Shaping a minibinder for NDUFAF3

How can a small protein hold a surface that mixes long, charged side chains with oily ones? It must match the charges and cover the oily groups without burying polar atoms that have no partner. The target here is NADH dehydrogenase [ubiquinone] 1 alpha subcomplex assembly factor 3 (NDUFAF3) from Polymorphobacter arshaanensis, and the binder has 80 residues.

Target sequence: MRPKTRRAANASRRVPNALRRASSRMLKFEPQHTDALLVEGYAGRGFVVGGNVWPEGVLVSARAVWALTALDCDAFTALETAEPAIELVLIGTGSTMQRPDLALLKALQAKGWATEFMDSRAAARTYNVLVNEGRHVAAGLLAT

Starting binder: DNWKVVLRHGNIEVWRDGDMYEVYRREKDKDGEVFYVELAYFQFIERTPTEVRALMTFDDGSIYIATGTLSDLIDWIKSL

In silico complex, binder last:
Amino acid sequence: MRPKTRRAANASRRVPNALRRASSRMLKFEPQHTDALLVEGYAGRGFVVGGNVWPEGVLVSARAVWALTALDCDAFTALETAEPAIELVLIGTGSTMQRPDLALLKALQAKGWATEFMDSRAAARTYNVLVNEGRHVAAGLLAT
Amino acid sequence: DNWKVVLRHGNIEVWRDGDMYEVYRREKDKDGEVFYVELAYFQFIERTPTEVRALMTFDDGSIYIATGTLSDLIDWIKSL
């Protein structure tokens, strides 16, 4: 039962004002130079996203990131409210390519998402390319 | 969805579902009708006893990592 919202007047001025108030509270804001989250690197079997290590795997989209421990339908439910809507879900199957369960692929496709699967490092690289091109893509990456 | 309010302060409300937080400000139009503006949304990407890191997106689409104490973050949110 979230509030119904309206577009704010002078939205372009809110961020400078909010950041100015942060300095008096010892709160530091570091801008991200892209409009989107990237898979920045690897750590052990896991991934670096948003300046953090995700050791068991990760679900990433342009605007949000979550831990991902298994490739099942519940793991992708966070993408249902994405704005803008996701068009393609990349599935990283771990250290080697493995075909995901058909039930998973059908469930994701029923949400209107195209799907592709590959090993997790290939999926991470593909995600970075597509999101940098402005594509509405997410990646679910099992640990390698 | 399981969105629940977790903070009310003045005209500011923060709602939470799982790991996601949404920051709203209540406003009135010329006719006195109440409406909300979503100012930002965020998730914590690290939380220790002495420091939090939040991945925050503002209503203009800009993305920041906010770092500080939880108390400082909450006080800043209340000031919006």
């Amino acid at each position: 039962m979230r509030p119904k919202t309206r577009r704010a007047a002078n939205a372009s001025r809110r961020v400078p004002n909010a950041l100015r108030r942060a300095s008096s509270r010892m709160l530091k804001f570091e801008p991200q130079h892209t409009d989107a989250l990237l898979v920045e690197g690897y750590a052990g079997r896991g991934f670096v996203v948003g300046g953090n290590v995700w050791p068991e795997g990760v679900l990433v989209s342009a605007r949000a990131v979550w831990a991902l421990t298994a490739l099942d339908c519940d793991a992708f439910t966070a993408l249902e409210t994405a704005e803008p809507a996701i068009e393609l879900v990349l599935i990283g199957t771990g250290s080697t390519m493995q075909r995901p369960d058909l039930a998973l692929l059908k469930a994701l496709q029923a949400k209107g998402w195209a799907t592709e699967f590959m090993d997790s490092r290939a999926a991470a690289r593909t995600y970075n390319v597509l999101v940098n091109e402005g594509r509405h893509v997410a990646a679910g990456l099992l640990a390698t | 969805d399981n969105w629940k309010v977790v903070l009310r302060h003045g005209n500011i409300e923060v709602w939470r579902d799982g790991d996601m937080y949404e920051v709203y400000r209540r406003e009135k139009d010329k006719d006195g009708e109440v409406f909300y503006v979503e100012l930002a949304y965020f998730q914590f990407i690290e939380r220790t006893p002495t420091e939090v890191r939040a991945l925050m997106t503002f209503d203009d689409g800009s993305i920041y990592i906010a770092t500080g104490t939880l108390s400082d973050l909450i006080d800043w949110i209340k000031s919006l």

Every structure and binding outcome below is a computer prediction, not a measurement. Each step mutates the current lead, the best binder so far, and is judged against it.

1. Is V37Y + Y64F bad news for binding? Result: Yes, predicted binding suffers. In the starting binder, strand residue V37 rests on target A8, while Y64, on the last strand, lies against target L19, F29, E30 and P31. The variant cannot be placed reliably, so added bulk at 37 and the missing hydroxyl at 64 both remain suspects.

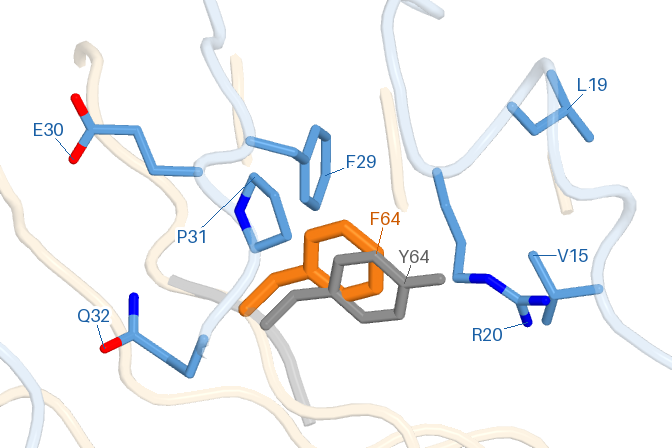
Y64F near target L19, F29, E30 and P31, with the old side chain gray, the new one orange and target residues blue. Only one of the repeated predictions is pictured each time, with dashes for its possible hydrogen bonds; the text counts only contacts that most of the models share.

2. True or false: with R53Y + S79F, the binder holds the target less well than the current lead. Result: True, it is predicted to bind less well. Strand residue R53 only grazes target G50, G51 and N52, and helix residue S79 grazes target R21 and R25. With aromatic rings at both positions, no dependable pose emerges, which such faint contacts do not explain.

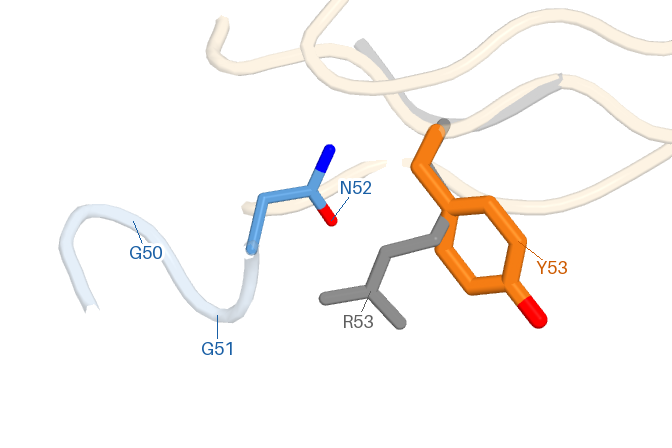
R53Y, laid onto the earlier pose, beside target G50, G51 and N52.

3. Is the binder improved by E46L + W76F? Result: It appears not; modelled binding worsens. Strand residue E46 hardly meets target N52, but helix residue W76 nestles among target A18, R21, A22, L27 and F29 and hydrogen-bonds to the A18 backbone. Phenylalanine is smaller and cannot donate that bond. This may be why the pose becomes uncertain, though E46L could contribute.

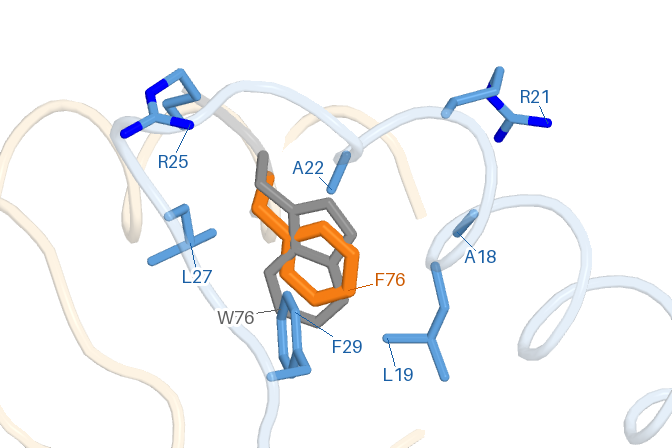
W76F among target A18, R21, A22, L27 and F29.

4. How does V5L + T57I compare with the current lead in affinity? Result: It is predicted to outperform the lead, and it replaces it. Position 5, on the first strand, makes no lasting target contact either way. On the fifth strand, T57 only brushes target R63, whereas I57 packs against target L38 and E40, plausibly because a larger, nonpolar side chain fits there. The pose also shifts: binder M20 and Q43 leave target W66 and V65 for the helix bearing R121 and R125.

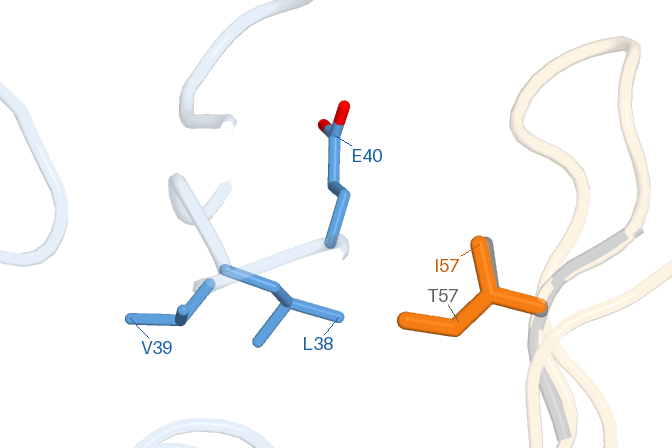
T57I beside target L38, V39 and E40, with the old binder laid onto the new pose.

5. Does D1E + D19N spell trouble for binding? Result: Yes, binding is expected to weaken. Binder loop residues D1 and D19 form salt bridges with target R121 and R125, respectively. Neutral N19 loses its contact, while the longer E1 pairs with target R2 but sits near the like charge of target D119. Either mutation could account for the loss.

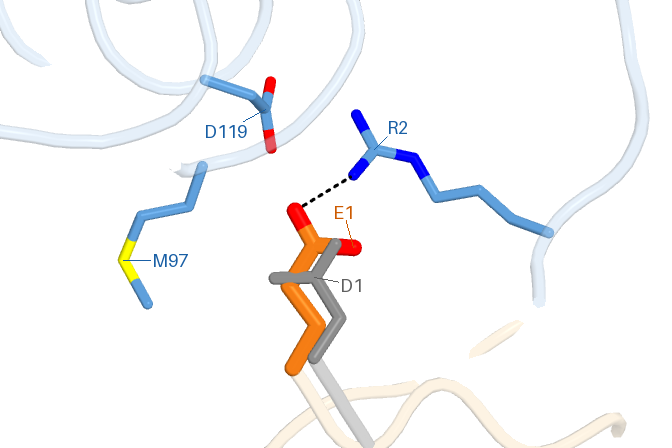
D1E near target R2, M97 and D119, with the old binder laid onto the new pose.

6. True or false: S79L weakens binding relative to the current lead. Result: False; predicted binding is about the same. S79 now has no lasting target contact, and leucine merely skims target R21 and R25, probably burying too little surface to matter. The lead keeps serine.

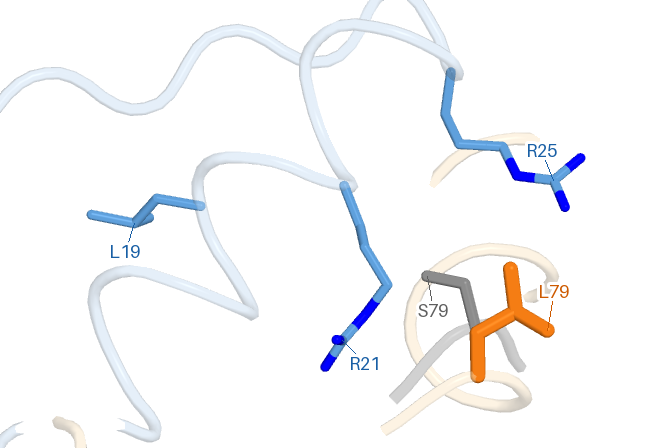
S79L near target L19, R21 and R25.

7. Does E27G + Y36F improve the binder? Result: Apparently not; computed binding declines. Strand position 27 makes no stable target contact before or after, and F36 preserves the tyrosine's packing on target P3 and backbone bond to target R6. Elsewhere, binder M20 and Q43 lose their hold on target R121 and R125. The local contacts offer no explanation, although glycine can loosen a strand.

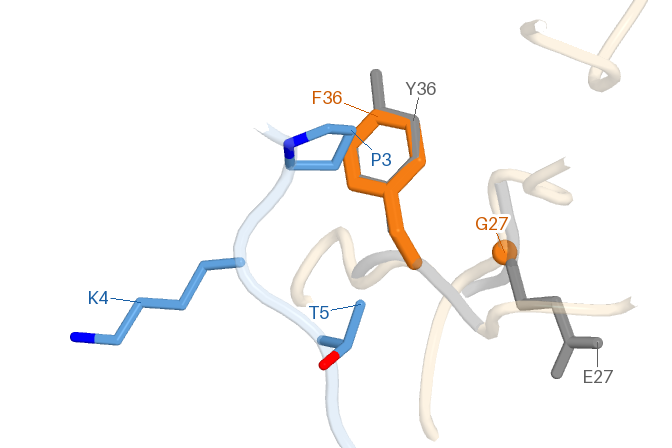
Y36F + E27G with target P3, K4 and T5, the old binder laid onto the new pose.

8. Where does I57V stand against the current lead in affinity? Result: It falls short in the prediction. Valine, one carbon smaller, gives up isoleucine's packing on target L38 and E40 and only brushes target N128. This single mutation suggests that reach matters here as well as oiliness, which fits the earlier gain when isoleucine replaced the similarly short threonine.

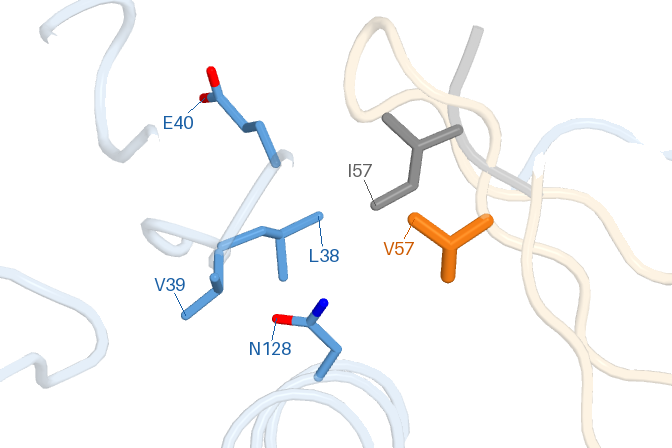
I57V near target L38, V39, E40 and N128.

9. Is I65A + L73P bad news for binding? Result: Yes, predicted binding suffers badly. On the binder's last strand, I65 pairs its backbone with target E30 and packs against target Q32, while helix residue L73 touches target L27. The variant finds no credible pose. Alanine removes packing surface and proline tends to break helices, so either could do the damage.

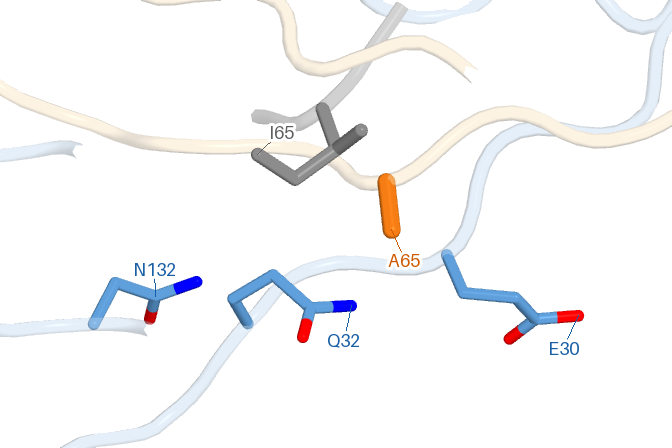
I65A near target E30, Q32 and N132.

10. True or false: F35M + I63K leaves the binder with a weaker hold than the current lead. Result: True, the modelled hold is weaker. Strand residue F35 lies against target R6, a contact that methionine fails to keep. K63 retains isoleucine's backbone bond to target Q32 and its packing on target Q32 and L38. Losing the ring may matter, but so may placing a charge beside a leucine.

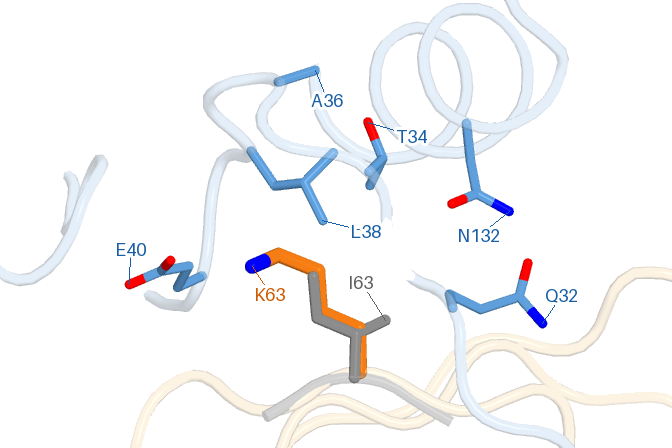
I63K near target Q32, L38, E40 and N132.

11. Is the binder improved by D1E + F35G? Result: It appears not; predicted binding worsens. Binder E1 again trades target R121 for R2 and approaches target D119, while G35 retains only a trace of the contact with target R6. New salt bridges elsewhere do not make up the difference. Both replacements of F35 accompany losses, but neither is tested alone.

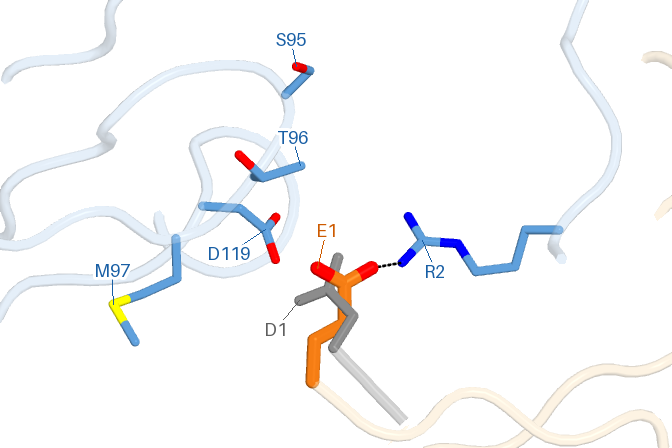
D1E near target R2, M97 and D119, with the old binder laid onto the new pose.

12. How does L73A compare with the current lead in affinity? Result: The two are predicted to match closely, and the lead keeps leucine. Alanine still touches target L27, so this helix position seems not to need a large side chain. That suggests step 9 reflects proline's effect on the backbone, I65A, or both, more than lost leucine bulk.

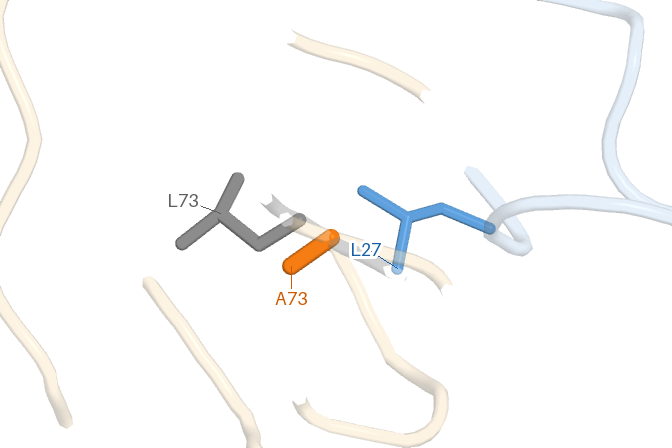
L73A beside target L27.

13. Does F58M + W76M hurt binding? Result: Yes, computed binding falls sharply. Strand residue F58 covers target V15, and helix residue W76 covers target L19, L27 and F29. With methionines, the complex has no trustworthy arrangement. Broad, rigid rings probably suit this oily patch better than flexible chains, though the two mutations' shares are unknown.

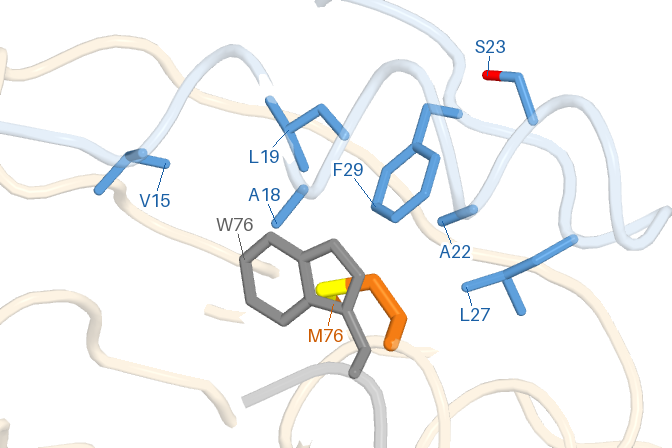
W76M among target V15, L19, L27 and F29.

14. True or false: with D59L + D60W, the binder falls behind the current lead. Result: True, it is expected to bind less well. In this binder loop, D59 lightly touches target R14 and D60 has no regular partner. L59 skims target E40, G41 and Y42, and W60 packs against target R7, A11 and S12. The added packing brings no net gain, perhaps because two negative charges vanish beside an arginine-rich stretch.

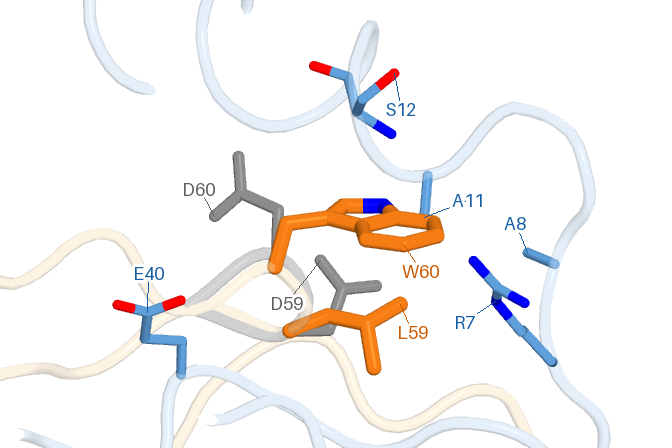
D60W + D59L near target R7, A11, S12 and E40, with the old binder laid onto the new pose.

15. Does Y64W make a better binder? Result: It seems not; modelled binding drops. Tryptophan keeps tyrosine's contacts with target F29, E30 and P31 and adds target L19, but binder M20, V37 and Q43 lose contacts elsewhere. The larger ring may nudge the binder out of its best fit. Neither aromatic substitute tried here improves on tyrosine, although Y64F is not tested alone.

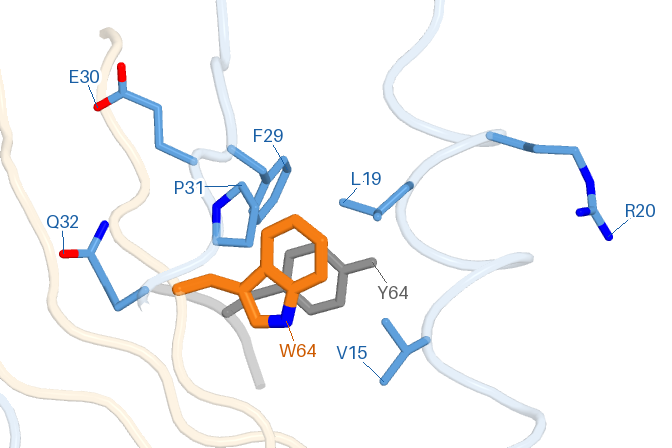
Y64W near target L19, F29, E30 and P31.

16. How does Q43K measure up to the current lead in affinity? Result: It is predicted to outperform the lead and is carried forward. On the fourth strand, Q43 hydrogen-bonds to target N128 and the backbone of target R125. Lysine instead lies along target V129 and forms a salt bridge with target E133, while binder M20 also settles on V129. A long hydrocarbon stem with a positive tip appears well matched to this part of the helix.

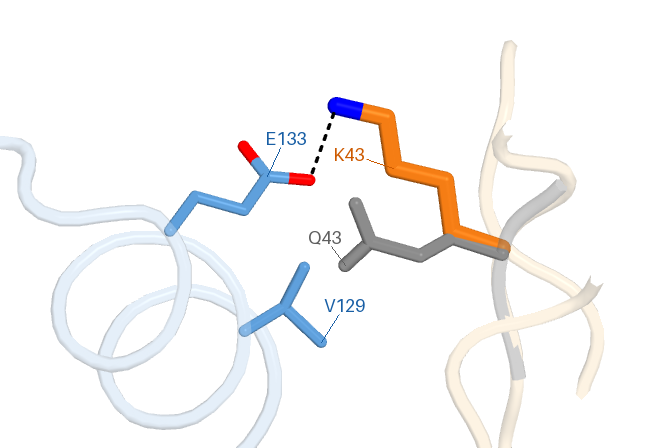
Q43K beside target V129 and E133, with the old binder laid onto the new pose.

17. Is W15K + K28E bad news for binding? Result: No, predicted binding rises, and this variant becomes the lead. Strand residue W15 packs against target M1 and P3, yet neither K15 nor strand position 28, before or after, holds a target contact. The benefit may be indirect. Binder G61 gains a backbone bond to target E40, and like-charge encounters with target R14 and D119 disappear, though a salt bridge to target R6 goes too. Neither mutation can be credited alone.

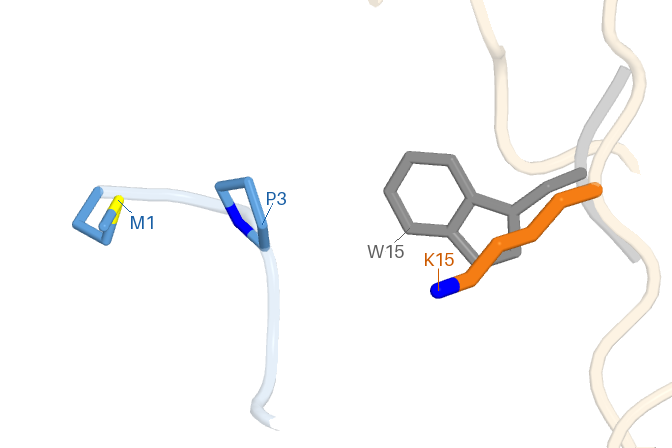
W15K near target M1 and P3.

18. True or false: L39R + S79A binds less well than the current lead. Result: True, and the predicted loss is large. Strand residue L39 packs against target V15, while S79 barely reaches target L19. No convincing pose remains. Since position 79 tolerates leucine, suspicion falls on R39, which puts a positive charge at an oily contact near target arginines, but S79A is not cleared.

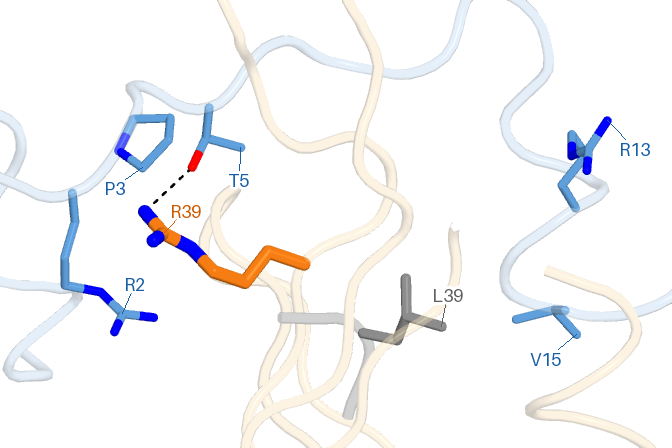
L39R near target R2, R13 and V15.

19. Is the binder improved by K43A + D59N? Result: It appears not; computed binding worsens greatly. Binder K43 forms a salt bridge with target E133, and binder D59 now forms one with target R14. A43 only grazes target V129, N59 only grazes target A11 and E40, and the backbone bond between binder G61 and target E40 is lost. Removing both charge pairs is the likely cause, though their separate costs are unknown.

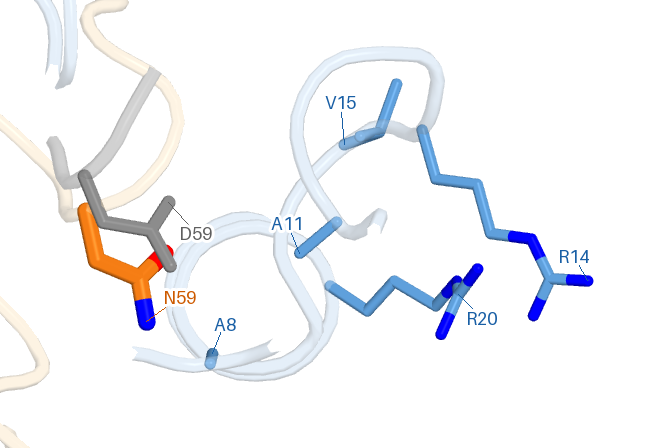
D59N near target A11, R14 and R20.

The best design is the lead from step 17, carrying V5L + W15K + K28E + Q43K + T57I. It has a confidently modelled interface and is predicted to bind far better than the starting binder.

Final binder: DNWKLVLRHGNIEVKRDGDMYEVYRREEDKDGEVFYVELAYFKFIERTPTEVRALMIFDDGSIYIATGTLSDLIDWIKSL

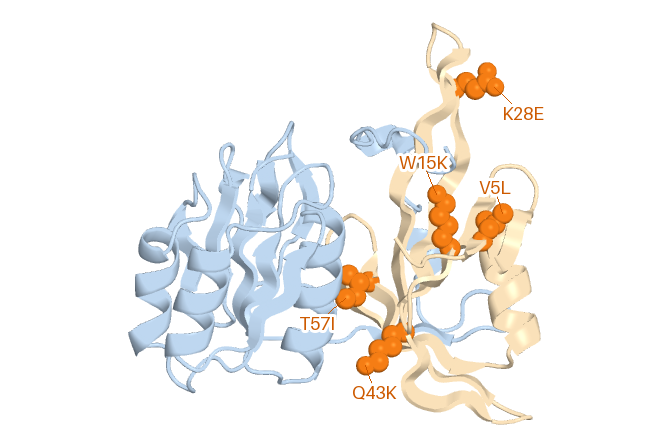
The final complex, with the target pale blue, the binder pale orange and side chains that differ from the start as orange spheres.

What does this target want from a binder? The predictions favor a strand that pairs backbone to backbone, with binder I63, I65 and T67 meeting target Q32, E30 and K28, and binder G61 meeting target E40. Beside it, they favor aromatic F58, Y64 and W76, along with L39, covering the patch around target V15, L27 and F29. The clearest single-position preferences are isoleucine at 57, finally resting on target N128 and V129, lysine at 43 facing target E133, and tyrosine over tryptophan at 64. The final model also sets binder acids against target arginines: D59 with R14, D60 with R20, and E22 and E38 with R125.

Position 73 tolerates alanine and position 79 leucine, without predicted gain. The predictions argue against shortening I57 or enlarging Y64. With less certainty, because the mutations come in pairs, they also discourage replacing F35, F58 or W76, removing the charges at 43 and 59, and placing arginine at 39 or proline in the helix.